Designing an antibody Fv against a DUF3104 domain-containing protein

The chemical problem at this site is how to cover a surface crowded with carboxylates and interspersed with hydrophobic side chains. Burying a carboxylate strips it of water, and a binder has to repay that cost with well-placed charges or hydrogen bonds.

The target is a DUF3104 domain-containing protein from Euhalothece natronophila, possibly just one domain of it: MSDENHTVFYGLRTEPDTDSPMQVAMVVNMGGDPLTVTLGDWLQLDLEEWEIAIASPGVTIEDLHAFELSDSQGVLLKPKKQ

The starting Fv is: VH: QVQLQQSGADLVRPGASVKLSCTASGFIFFGLNIHWVKQRPEQGLEWIGRINLYRGTAKYAPKFQDKATLTADTSSNTAYLQLSSLTSEDTAVYYCGRITSKISWGQGTTLTVSS VL: DIVMTQSQKLMSTSVGDRVSITCKASQIVGKRLAWYQQKPGQSPKPLIYLASLRDTGVPDRFTGSGSGTDFTLTINNVQSDDLADYFCLQLLDYPYTFGAGTKLELK

Predicted starting complex, target first:
């Protein structure tokens, strides 16, 4: 996946699996400064259909469409189950 | 990367029904929602509802619950907006669209209801 | 339903001016606010999303600000091409709802 800032890693991953229904999206801020994350924009996700799977300690997300990550924080998203 | 192609303009009589289509192409992730909006001349947009292309589940604005029916054909990645009991108030341009953090619309379909 | 109010229906301006168009939501919508531009007989053109981010191709003289319930679209150095209707909309909760618009005209 393309990276708008070389110190921030974000992307979408499909697990290799014969019935591979699971995709994950992630973002990690390694850029030193706080970052406003607009992952729905960056990866063109329908965030209504996604939920947080894992978040670094101290991450506060009031709106999944735009939230702040401090240095060394990350978030992993997964599709909601039906 | 998702692109939306809408069906062509239509002219119908009052009382009839019409079915407008919106086909998604490009890379499609699980859970793609297609939104529909109505625009009458010199007015802003009105949100009709949205449908999930994968699940086939729809949500509607209350104003449109008795007017609109949203359906999907997953095999062709096509969403449909059916409008029933047409009146002159249904004359409008109808857009399908993707709303993520951004809004992106298809090219629009003009519907004219004329007696 | 969340009511979106644009208190100014008409604003007169001159080329080169700075204008500010306001929008107020009846409930907190955070940053889930967008702006679009529309000229008579033309398709709507998205301008701003997430309250302050410019859509692709939108000049930097357009800026969005605010969060919560009070939002402003500011046009710096107004050009004749900017004379149009401007609408806000909230994208927080269904049904998505729209302001009634503000017309920007010369003089």
């Amino acid at each position: 996946m393309s990276d708008e800032n070389h110190t921030v890693f974000y992307g979408l991953r499909t697990e290799p699996d014969t019935d591979s229904p699971m995709q994950v999206a992630m973002v990690v801020n390694m850029g030193g400064d706080p970052l406003t994350v607009t992952l729905g924009d960056w990866l063109q996700l329908d965030l209504e259909e996604w939920e947080i799977a894992i978040a670094s300690p101290g991450v506060t997300i009031e709106d999944l469409h735009a939230f702040e990550l401090s240095d060394s924080q990350g978030v992993l998203l997964k599709p909601k189950k039906q | 990367q998702v692109q939306l192609q809408q069906s062509g303009a239509d002219l119908v009589r009052p009382g009839a029904s019409v079915k407008l289509s919106c086909t998604a192409s490009g890379f499609i992730f699980f859970g793609l929602n297609i939104h529909w909006v109505k625009q009458r001349p010199e007015q802003g947009l009105e949100w009709i509802g949205r449908i999930n292309l994968y699940r086939g589940t729809a949500k509607y604005a209350p104003k449109f619950q008795d007017k609109a029916t949203l359906t999907a054909d997953t095999s062709s990645n096509t969403a449909y907006l059916q409008l029933s009991s047409l009146t002159s108030e249904d004359t409008a341009v109808y857009y399908c669209g993707r709303i993520t953090s951004k809004i992106s619309w298809g090219q629009g379909t003009t519907l004219t209801v004329s007696s | 339903d969340i009511v979106m109010t644009q208190s100014q229906k008409l604003m007169s301006t001159s080329v080169g001016d700075r204008v500010s168009i306001t929008c107020k939501a009846s409930q907190i919508v955070g940053k889930r606010l967008a702006w679009y531009q529309q000229k008579p007989g033309q398709s709507p053109k998205p301008l701003i999303y997430l309250a302050s981010l410019r859509d692709t191709g939108v000049p930097d003289r357009f800026t969005g600000s605010g969060s919560g319930t009070d939002f402003t679209l500011t046009i710096n150095n107004v050009q004749s091409d900017d004379l149009a209707d401007y609408f806000c909309l909230q994208l927080l909760d269904y049904p998505y709802t729209f302001g009634a618009g503000t017309k920007l005209e010369l003089k």

Residues are numbered sequentially along each chain, not by an antibody convention. All structures and binding outcomes here are computed, and none has been measured. Each variant is compared with the template, the best design up to that point.

1. Light-chain Arg32→His seems not to matter for predicted binding. The arginine, in CDR-L1, packs against target Asp63 and His65 and hydrogen-bonds to His65. Histidine keeps the His65 packing and hydrogen-bonds to Asp63 instead, which looks like an even exchange. The template keeps arginine.

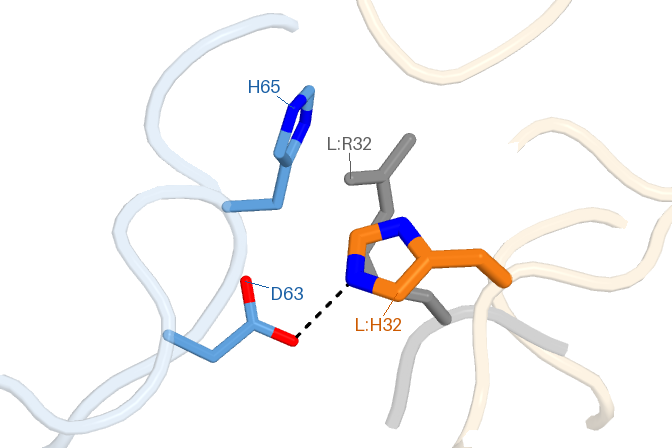
Light-chain Arg32→His beside target Asp63 and His65, with the old side chain gray, the new one orange and target residues blue. Each close-up shows one of several predicted models, with close polar atoms joined by dashes; the text goes by what most predictions agree on, which may be fewer bonds.

2. The heavy-chain Lys102→Trp variant, set against the template, is predicted to be a far weaker binder. This CDR-H3 lysine lies against target Asp41 and forms a salt bridge with it. Tryptophan removes the charge and adds a bulky ring, and either could be responsible, since the variant cannot be placed reliably on the target. Lysine stays.

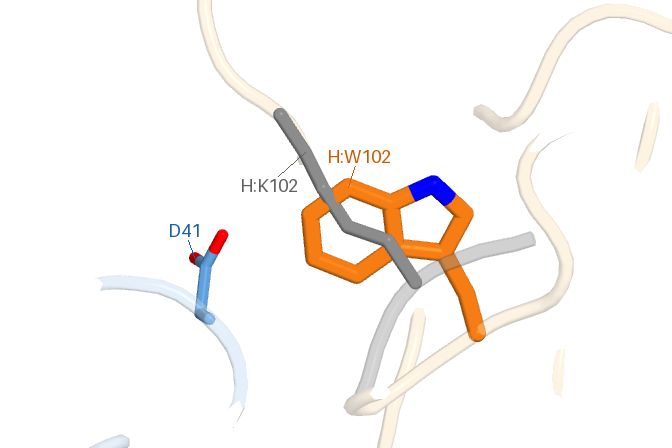
Heavy-chain Lys102→Trp with target Asp41.

3. Once light-chain Leu53→Val is made, the Fv is expected to grip more loosely. The leucine, in CDR-L2, only grazes target Thr38, and the variant has no dependable pose. Valine may be too short to reach the target's strand, though so slight a contact hardly explains the loss. Leucine is retained.

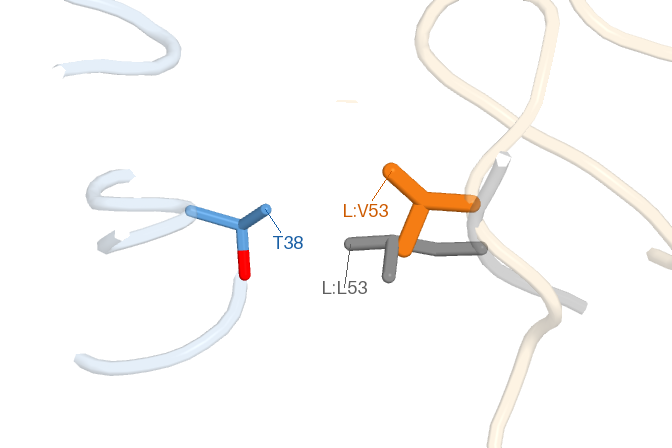
Light-chain Leu53→Val with target Thr38.

4. Swap in heavy-chain Lys102→Ser and the Fv ends up a weaker binder in the model. Serine scarcely reaches target Asp41, so the lysine's packing and salt bridge both go, as does a separate bridge from heavy-chain Lys59 to target Glu48. With a small and a large neutral replacement both faring worse, I infer that the long, positively charged side chain matters. The template is unchanged.

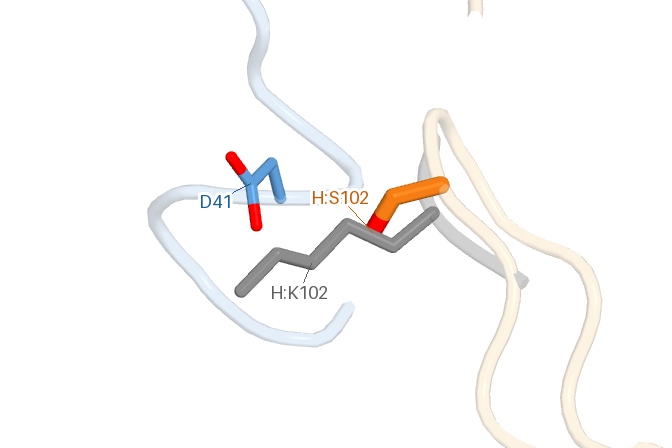
Heavy-chain Lys102→Ser with target Asp41.

5. What heavy-chain Asn52→Tyr/Arg98→Asn/Ser101→Thr does is sharply reduce predicted binding. In the template, Asn52 of CDR-H2 hydrogen-bonds to target Glu49. In CDR-H3, Arg98 pairs with target Asp46 and bonds to the backbone of target Gln44, while Ser101 brushes target Gly40, Asp41 and His65. Disturbing partners of two carboxylates is plausibly costly, but no trustworthy pose emerges and the blame cannot be divided. None of these is kept.

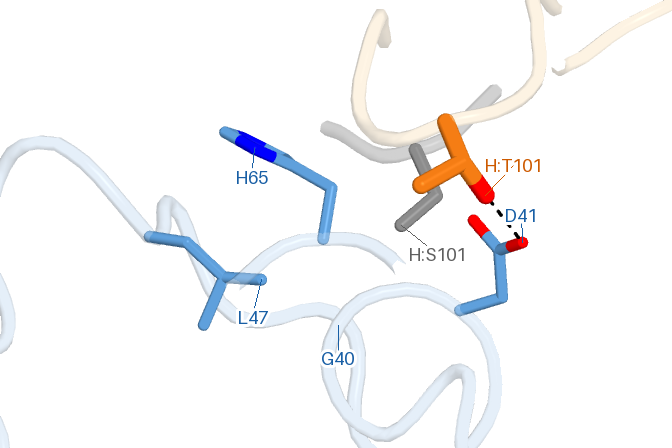
Heavy-chain Ser101→Thr with target Gly40, Asp41, Leu47 and His65.

6. Heavy-chain Leu32→Ile/Arg50→Glu with light-chain Leu50→Gly seems to hurt predicted binding badly. Heavy-chain Leu32 only skims target Asp46, but Arg50, in CDR-H2, forms a salt bridge with target Glu48, and light-chain Leu50 rests on target Thr38 and Ala66. Glutamate would face a like charge and glycine would give up the packing. Both are suspects, though the substitutions come together and the pose is uncertain. The template stands.

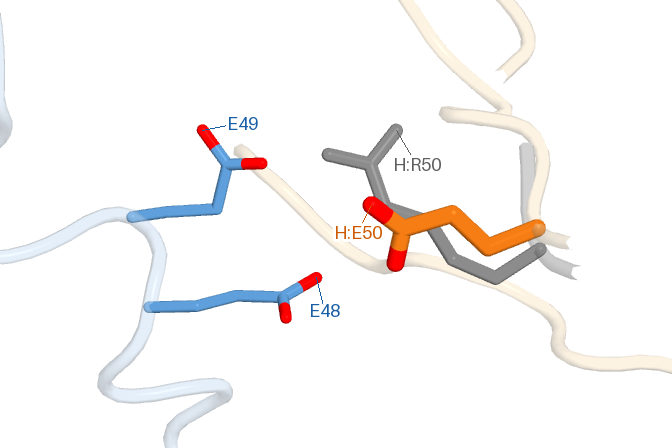
Heavy-chain Arg50→Glu with target Glu48 and Glu49.

7. The variant combining heavy-chain Asn33→Tyr/Arg55→Thr with light-chain Arg32→Thr is computed to bind much more weakly than the template. Heavy-chain Asn33, in CDR-H1, hydrogen-bonds to target Glu48 and Glu49 and, through a backbone bond, to Asp46. Heavy-chain Arg55 pairs with target Glu49 and also contacts target Lys80 and Gln82, while light-chain Arg32 engages target Asp63 and His65. The variant has no settled pose, probably because so many polar partners go at once, and it is discarded.

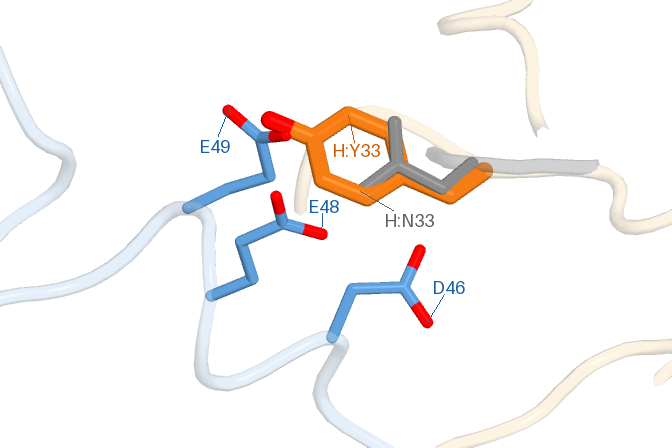
Heavy-chain Asn33→Tyr, laid onto the earlier design's pose, with target Asp46, Glu48 and Glu49.

8. With heavy-chain Arg50→Ile in place, the modelled grip loosens. Isoleucine makes no lasting contact where arginine paired with target Glu48. That glutamate also loses its bridge to heavy-chain Lys59 and its packing against light-chain Tyr94, suggesting that the arginine holds a small network together. Arginine stays.

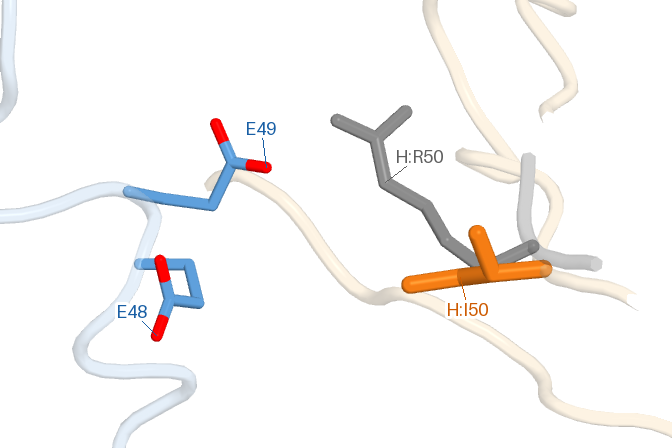
Heavy-chain Arg50→Ile with target Glu48 and Glu49.

9. Swap in heavy-chain Leu32→Lys and predicted binding ends up weaker. The leucine, in CDR-H1, is at the edge of contact with target Asp46, so a positive charge might look attractive, yet the variant finds no reliable pose. The contacts offer no explanation; perhaps leucine supports the loop's shape. It is retained.

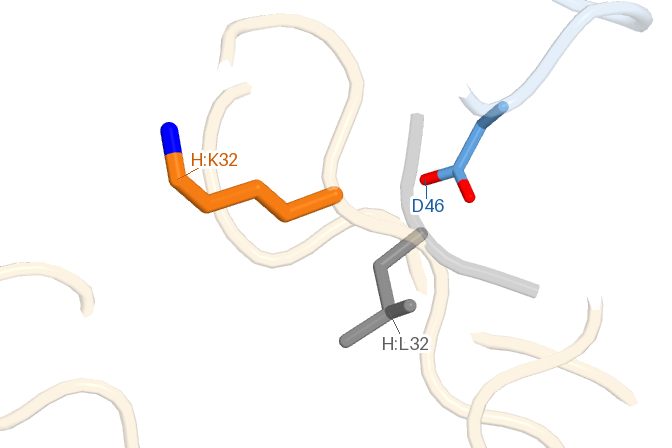
Heavy-chain Leu32→Lys with target Asp46.

10. What heavy-chain Phe29→Met does is boost predicted binding. The phenylalanine, in CDR-H1, packs on target Leu12 and Leu45, whereas methionine only brushes target Leu43 and Gln44. Elsewhere, heavy-chain Ser101 gains a hydrogen bond to target His65. The local contacts do not account for the gain, although a flexible side chain may let the Fv seat differently. This variant becomes the template.

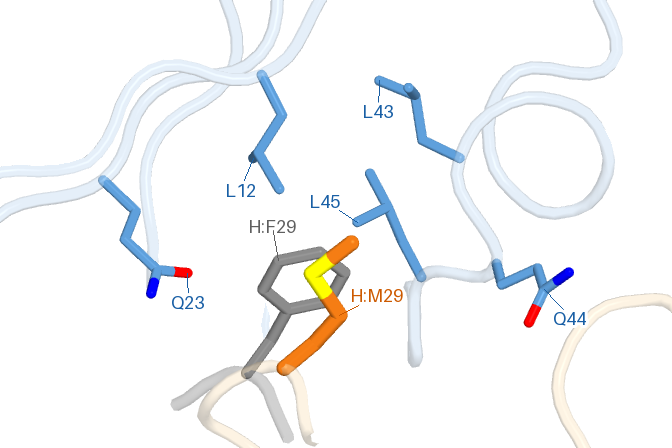
Heavy-chain Phe29→Met with target Leu12, Gln23, Leu43, Gln44 and Leu45.

11. Heavy-chain Phe30→Asn/Ser101→Met with light-chain Leu53→Val appears to hurt computed binding severely. Heavy-chain position 30 trades packing on target Pro79 for a backbone hydrogen bond to target Gln23. Heavy-chain Met101 presses against target Thr38, Gly40, Asp41 and His65 but lacks serine's hydrogen bond to His65, and light-chain Val53 drops out of steady contact. Covering polar groups without bonding to them may be costly, but valine was already unfavorable alone, so methionine cannot be singled out. The template is unchanged.

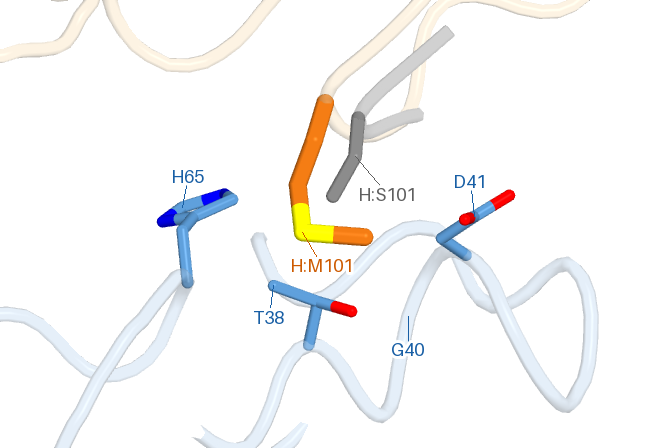
Heavy-chain Ser101→Met with target Thr38, Gly40, Asp41 and His65.

12. The heavy-chain Phe30→Pro/Ile99→Tyr/Ser101→Asp variant is a stronger predicted binder than the template. Where Phe30 lay on target Pro79, proline packs on target Gln23 and Trp50, with a backbone hydrogen bond to Trp50. Ile99 only grazed target Asp46, while tyrosine packs against and hydrogen-bonds to target His65. Asp101 keeps serine's bond to His65 and adds bonds to the backbone of target Gly40 and Asp41. Backbone amides are good partners for a carboxylate, which may offset the nearby like charge of Asp41. Heavy-chain Arg98 loses its salt bridge to target Asp46. The credit belongs to the set, and all three enter the template.

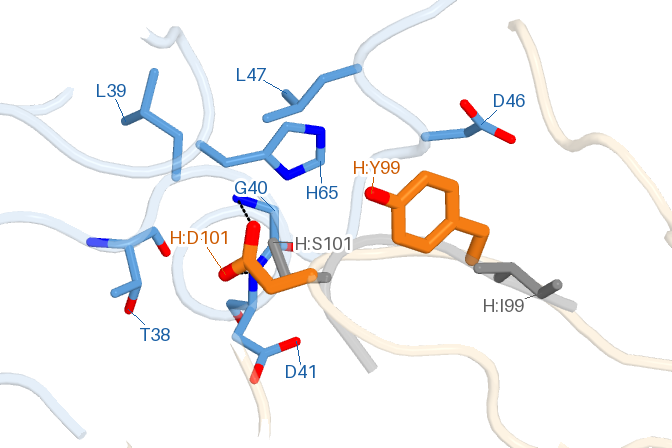
Heavy-chain Ser101→Asp and Ile99→Tyr with target Thr38, Leu39, Gly40, Asp41, Asp46, Leu47 and His65.

13. Once light-chain Leu53→Phe is made, the Fv is predicted to hold the target more tightly. Leucine merely skimmed target Thr38, whereas the ring lies across both Thr36 and Thr38. Together with the valine result, this suggests that reach and surface area count against this strand. Heavy-chain Tyr99 also shifts, gaining packing on target Asp46 and losing its hydrogen bond to target His65. Phenylalanine is carried forward.

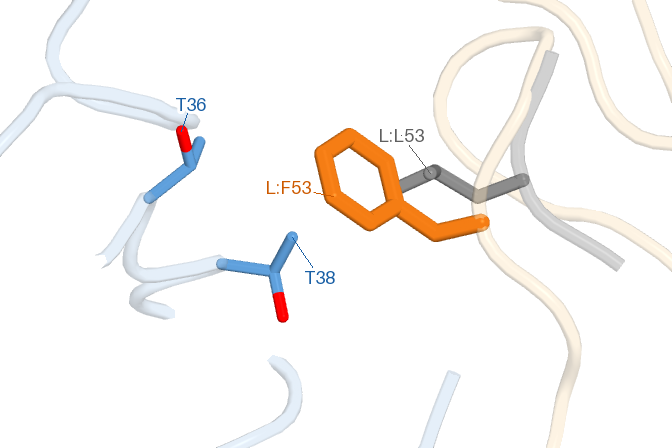
Light-chain Leu53→Phe with target Thr36 and Thr38.

14. Swap in light-chain Lys31→Asn and the Fv ends up a stronger binder by prediction. The lysine, in CDR-L1, has no persistent target contact, while asparagine hydrogen-bonds to target Asp63. A short amide that meets the carboxylate apparently does more than a mobile charge that misses it. Asparagine joins the template.

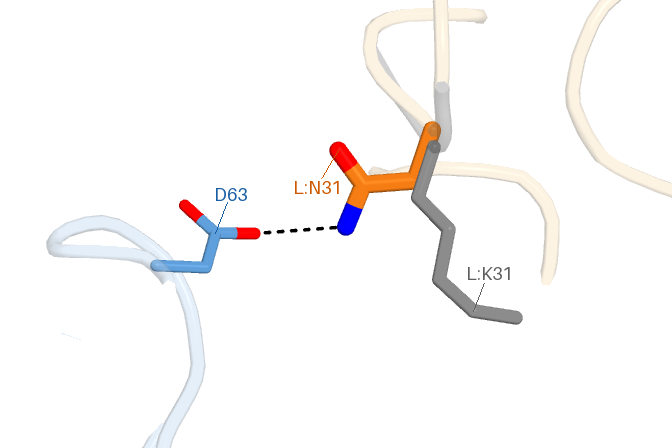
Light-chain Lys31→Asn with target Asp63.

15. What heavy-chain Tyr99→Gly does is greatly reduce modelled binding. The tyrosine packs between target Asp46 and His65, and glycine leaves only a glancing contact with Asp46. Heavy-chain Thr100 exchanges its packing on target Gln44 and Leu45 for hydrogen bonds to the target backbone, and heavy-chain Lys59 loses its bridge to target Glu48. The ring probably both fills space and steadies CDR-H3. Tyrosine stays.

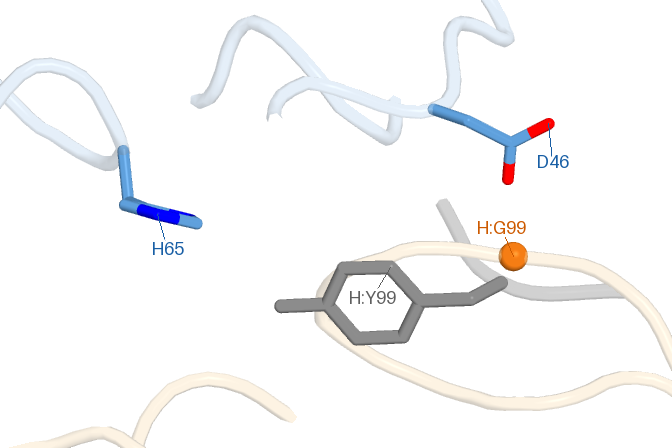
Heavy-chain Tyr99→Gly with target Asp46 and His65.

The best design is variant 14, carrying heavy-chain Phe29→Met/Phe30→Pro/Ile99→Tyr/Ser101→Asp and light-chain Lys31→Asn/Leu53→Phe. It is predicted to bind far better than the starting Fv, with a confidently modelled interface.

Its sequence is: VH: QVQLQQSGADLVRPGASVKLSCTASGFIMPGLNIHWVKQRPEQGLEWIGRINLYRGTAKYAPKFQDKATLTADTSSNTAYLQLSSLTSEDTAVYYCGRYTDKISWGQGTTLTVSS VL: DIVMTQSQKLMSTSVGDRVSITCKASQIVGNRLAWYQQKPGQSPKPLIYLASFRDTGVPDRFTGSGSGTDFTLTINNVQSDDLADYFCLQLLDYPYTFGAGTKLELK

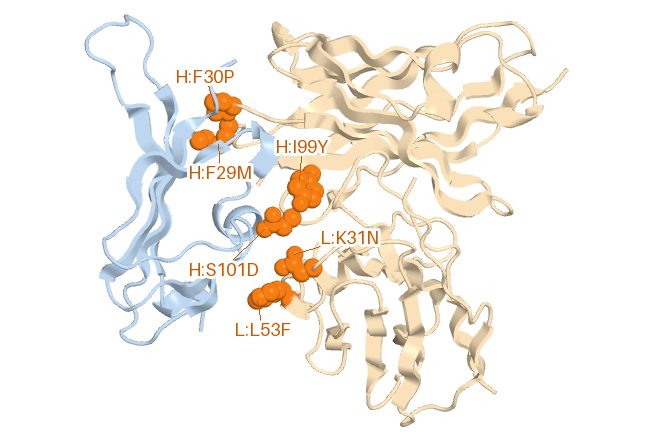
The final complex, with the target pale blue, the Fv pale orange and side chains that differ from the start as orange spheres.

The predictions favor a well-placed partner for each target carboxylate: heavy-chain Lys102 for Asp41, heavy-chain Arg50 and Lys59 for Glu48, heavy-chain Asn33 for Asp46 and Glu49, and light-chain Asn31 and Arg32 for Asp63. Histidine does about as well at light-chain position 32 in the starting design. Heavy-chain Asp101, never tested alone, suits the backbone of target Gly40 and Asp41.

For packing, they favor aromatic rings at heavy-chain position 99, between target Asp46 and His65, and light-chain position 53, over target Thr36 and Thr38. Heavy-chain Met29 and Pro30 together cover target Tyr10, Gln23, Leu45, Trp50 and Pro79 in the final model. The predictions argue against shrinking those rings, removing the charge at heavy-chain position 50 or 102, or introducing lysine, as at heavy-chain position 32, simply because an acid lies nearby.